Q: A tryptophan sits just ahead of the paired cysteines in this target, an archaeal thioredoxin. What does a nanobody need to fit there?

The target is MSSELEEIRQKKMQELIKTTSSTQSGGNGFPSAPVVVTDENFEETIKKYPNVVVDCWAPWCGPCRTLSPTIDAMAKDYTGKVVFTKLNTDENINVASKFRIMSIPTLLYFKNGSLVDKTVGALPRPMLESQLKKHLA

The starting binder is QWQLVESGGGLVQAGGSLRLSCTASGFTVSRTHNGWYRQTAGNEREWVAFIETSGRTRYADSVKGRFTISRDNAKNTVYLQMNSLKPEDTAVYYCAAAVEFEGYVTYYWGQGTPVTVSS

A: Every structure and outcome here comes from computation, not from an assay. At the start, binder H33, F50, A98, V105 and Y107 surround that tryptophan, target W60, while CDR3 pairs backbones with target M102, I104 and A122. Each mutant is built on and compared with the best design so far, the reference.

Q: Is R58->Y in CDR2 predicted to strengthen or weaken binding?

A: It is predicted to weaken it. The arginine forms a salt bridge with target D90, which neutral tyrosine cannot do. That may be the cost, though the mutant has no reliable pose.

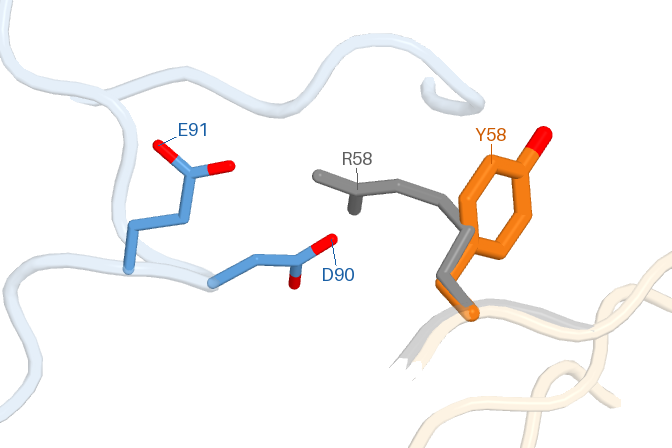
R58->Y is overlaid on the reference pose near target D90 and E91, with the old side chain gray, the new orange and target residues blue. The close-ups each come from a single predicted structure, whose polar contacts are dashed; the text counts only contacts that most of the models share.

Q: True or false: E102->G in CDR3 makes a weaker binder.

A: False; predicted binding barely shifts. The glutamate has no stable contact and glycine only grazes target P63, so little seems at stake. The reference stays.

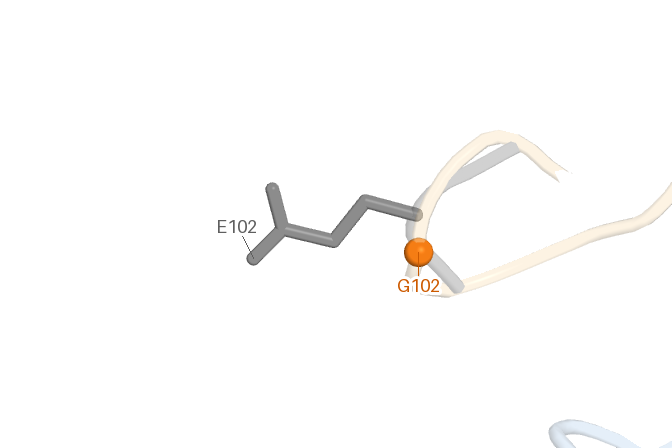
E102->G is shown with no target residue close enough to draw.

Q: After H33->F, R56->K and G103->T, one in each CDR, how well does it bind?

A: Less well, by prediction. F33 still meets target W60, T103 keeps the backbone bond to target A122, and position 56 has no steady partner either way. Binder F50 shifts from target W60 to D90, but no single mutation can be blamed.

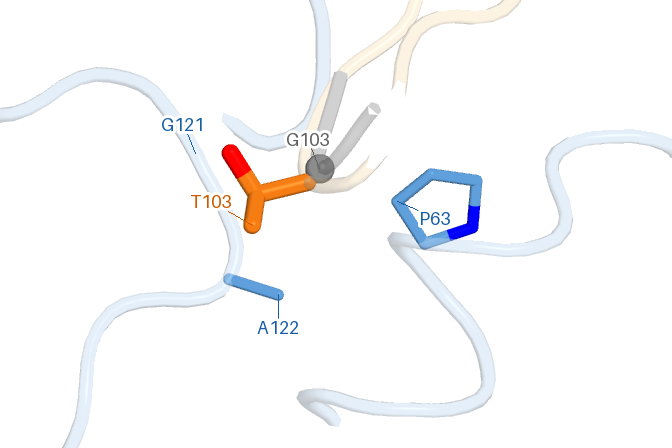
G103->T is shown with target P63, G121 and A122.

Q: Does G103->T alone strengthen or weaken binding?

A: It is predicted to strengthen it, and becomes the reference. The backbone hydrogen bond to target A122 is unchanged, so the contacts do not explain the gain. Threonine, less flexible than glycine, may steady the loop.

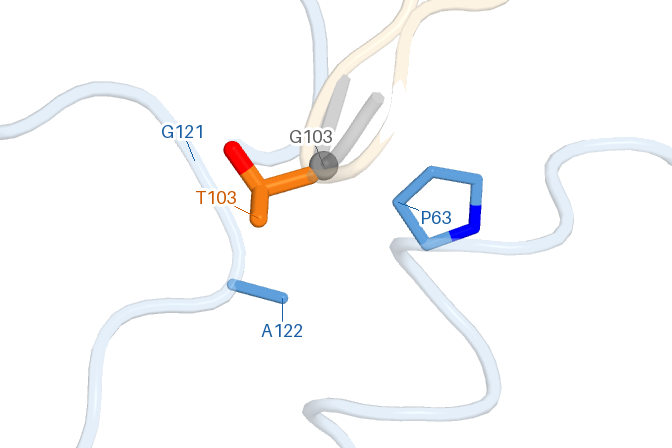
G103->T appears beside target P63, G121 and A122.

Q: True or false: F50->L and E52->D in CDR2, with Y104->L in CDR3, weaken binding.

A: True, the predicted loss is large. Binder positions 50 and 52 both leave target W60, and position 104 trades target V120 for S103 and G121. Binder R58 also switches from target D90 to E91. The smaller side chains may fill the site poorly, though their effects cannot be separated.

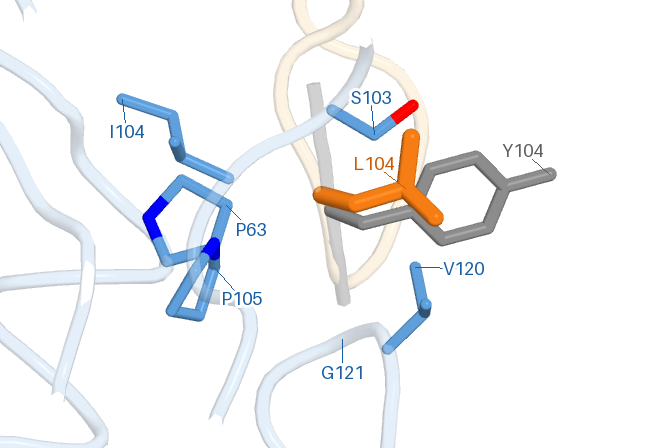
Y104->L is shown with target residues including S103, V120 and G121.

Q: After H33->F alone, how well does the reference bind?

A: It is expected to bind far less well. Either ring lies against target W60, but binder F50 and E52 now lose that tryptophan. In this setting, phenylalanine seems to unsettle its neighbours.

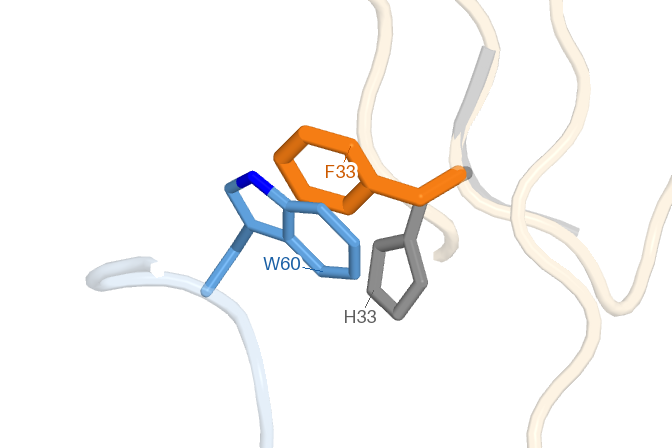
H33->F is shown beside target W60.

Q: Do R58->K, Y104->F and Y107->A together strengthen or weaken binding?

A: They are predicted to weaken it greatly, and no trustworthy pose emerges. In the reference, R58 pairs with target D90, Y104 touches target V120, and Y107 covers target W60, M102 and I104. Removing that last ring is plausibly costly, but is not tested separately.

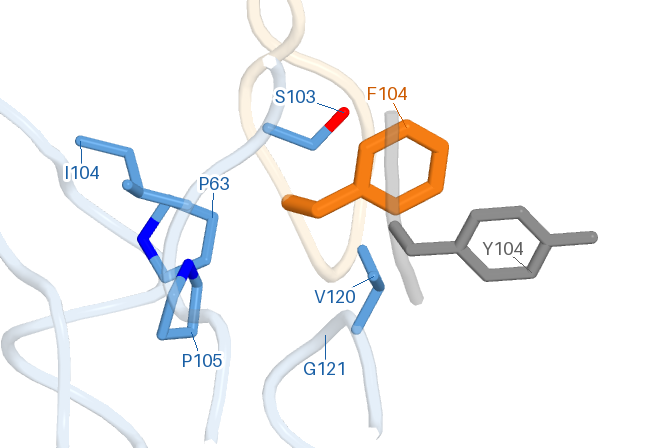
Y104->F is shown with target residues including P105, V120 and G121.

Q: True or false: combining H33->F, E102->G and T106->Q makes a weaker binder.

A: False, it is predicted to be stronger, and all three carry forward. In CDR3, T106 hydrogen-bonds to target S103; the longer glutamine keeps that bond and also reaches the backbone of target M102. F33 stays on target W60, and G102 just brushes target P63. Binder T103 and W109 gain contacts with target G121 and M102, respectively. Since H33->F hurts alone, context evidently matters, and the credit belongs to the combination.

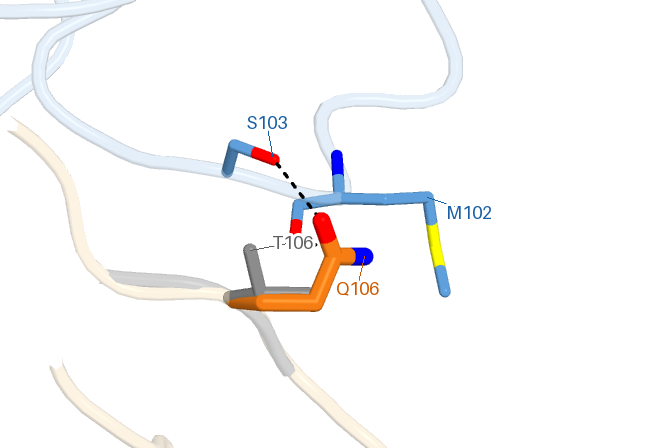
T106->Q is shown with target M102 and S103.

Q: After T57->L in CDR2, how well does it bind?

A: Better, by prediction, so this is the new reference. Neither residue holds a target contact, but binder T53 gains a hydrogen bond to the backbone of target W60, and binder R58 adds a salt bridge to target E91. Leucine may act indirectly by repositioning CDR2.

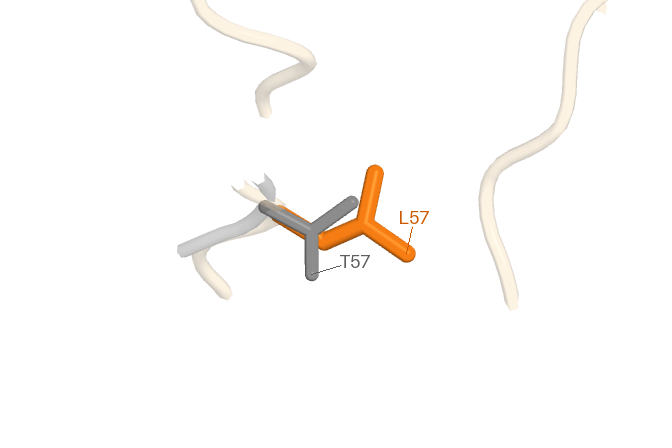
T57->L is shown with no target residue near enough to include.

Q: Does F50->H strengthen or weaken binding?

A: It is predicted to weaken it. Phenylalanine rests against target D90, which histidine hardly reaches, and binder R58 loses both salt bridges. The larger, nonpolar ring may help hold the arginine by those acids.

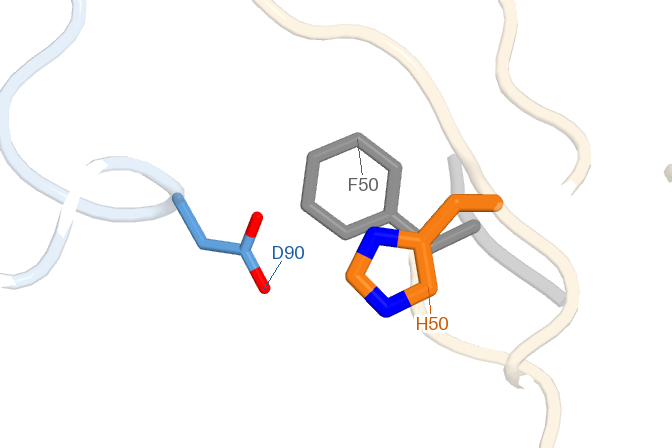
F50->H is shown beside target D90.

Q: True or false: F33->I in CDR1 weakens binding.

A: True, predicted binding falls steeply. Isoleucine still touches target W60, but binder Y37, E44 and E52 lose their packing against target I93, N94 and W60, respectively. New contacts elsewhere do not compensate. A branched chain in place of a flat ring may seat the binder differently.

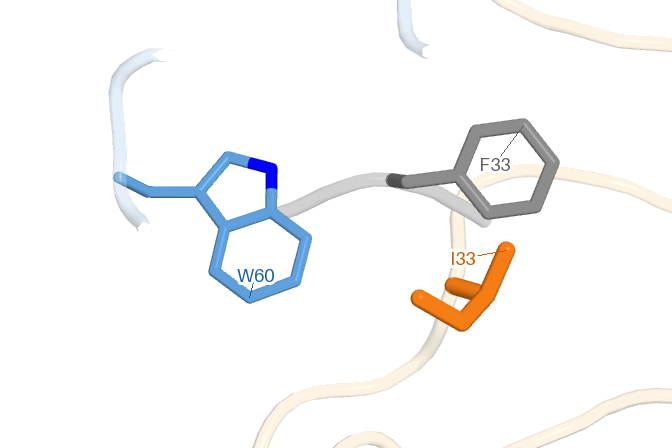
F33->I is shown at target W60, with the old binder overlaid on the new pose.

Q: After T53->S, R58->H and G102->L, how well does it bind?

A: Far less well, by prediction, with no dependable pose. In the reference, T53 bonds to target W60, R58 pairs with target D90 and E91, and G102 skims target P63. Short, mostly neutral histidine probably suits those acids poorly, though the other mutations may contribute.

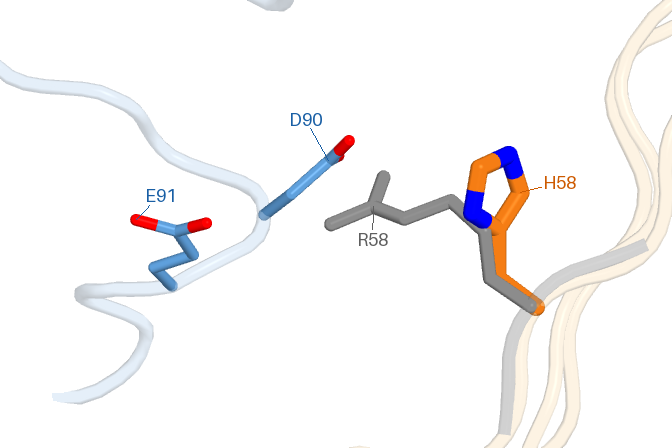
R58->H is overlaid on the reference pose near target D90 and E91.

Q: Do T53->K, R56->K and T103->D strengthen or weaken binding?

A: They are predicted to weaken it sharply. K53 loses the bond to target W60, and position 56 remains unengaged. D103 keeps target A122 but loses G121, while binder V105 slips off target I104. The missing bond and a charge beside a nonpolar patch are both possible causes.

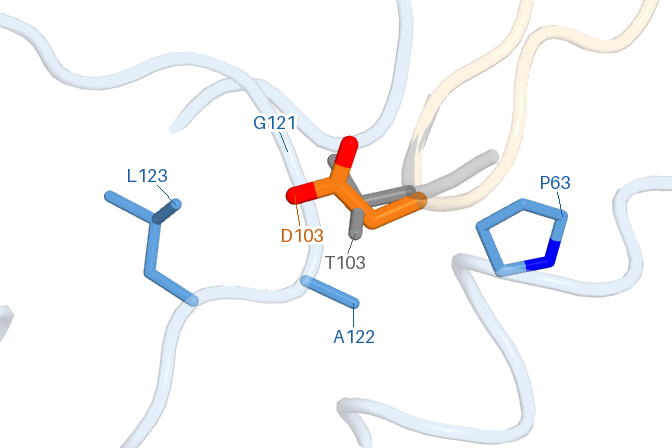
T103->D is shown with target P63, G121, A122 and L123.

Q: True or false: G102->Y, Y104->I and Y107->I, all in CDR3, weaken binding.

A: True, by a wide predicted margin. Binder positions 102 and 104 keep their contacts with target P63 and V120. I107 holds target M102 but no longer reaches W60 or I104, which suggests, without proving, that tyrosine's broad ring matters there.

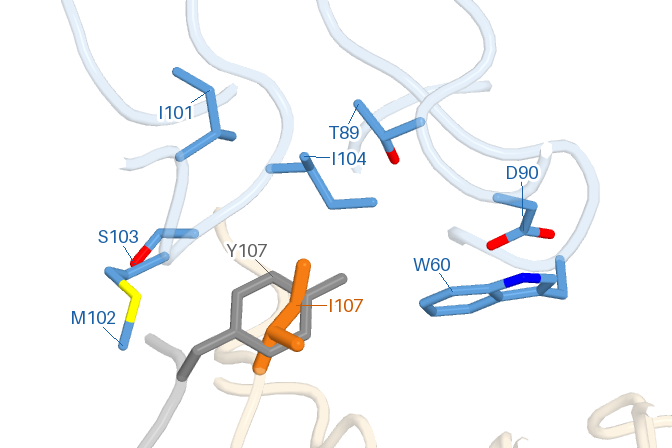
Y107->I is shown with target residues including W60, M102 and I104.

Q: After F33->Y, how well does it bind?

A: It is expected to bind much less well. The ring stays on target W60, but binder Y37, T53 and R58 lose their links to target I93, W60 and E91, respectively. The added hydroxyl may not fit without shifting the interface.

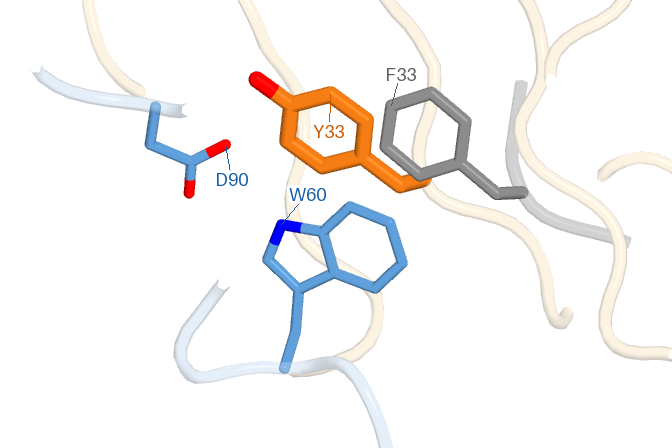
F33->Y is shown with target W60 and D90.

Q: Which design comes out best overall?

A: The one carrying H33->F, T57->L, E102->G, G103->T and T106->Q. It is predicted to bind far better than the start, with a confidently modelled interface.

Its sequence is QWQLVESGGGLVQAGGSLRLSCTASGFTVSRTFNGWYRQTAGNEREWVAFIETSGRLRYADSVKGRFTISRDNAKNTVYLQMNSLKPEDTAVYYCAAAVEFGTYVQYYWGQGTPVTVSS

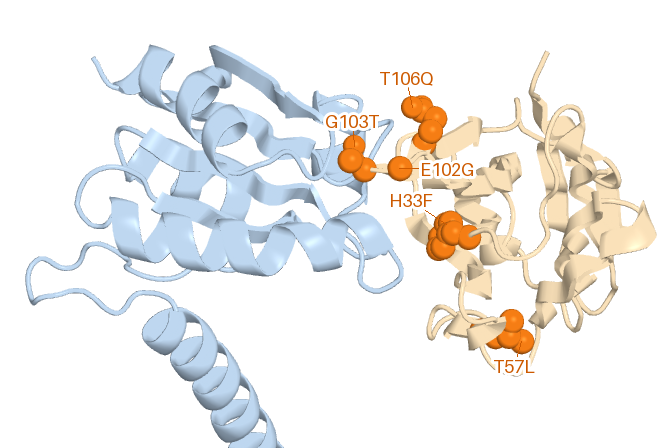
The final complex shows the target in pale blue, the binder in pale orange and the mutated side chains as orange spheres.

Q: What does this target want from a binder?

A: The predictions favor enclosing target W60 with binder F33, E52, A98, V105 and Y107, while binder T53 bonds to its backbone. They favor a CDR3 paired with the backbone of target M102, I104 and A122, with threonine at binder 103 and, in combination, long polar Q106 alongside F33 and G102. Target D90 and E91 suit arginine at binder 58, apparently supported by nonpolar F50 and L57, while framework Y37 and W47 cover target I93.

They disfavor replacing binder R58, putting histidine at 50, and using isoleucine or tyrosine at 33, where even phenylalanine depends on context. Less certainly, because the evidence comes from combined mutations, they also disfavor losing the ring at 107 or placing charges at 53 and 103.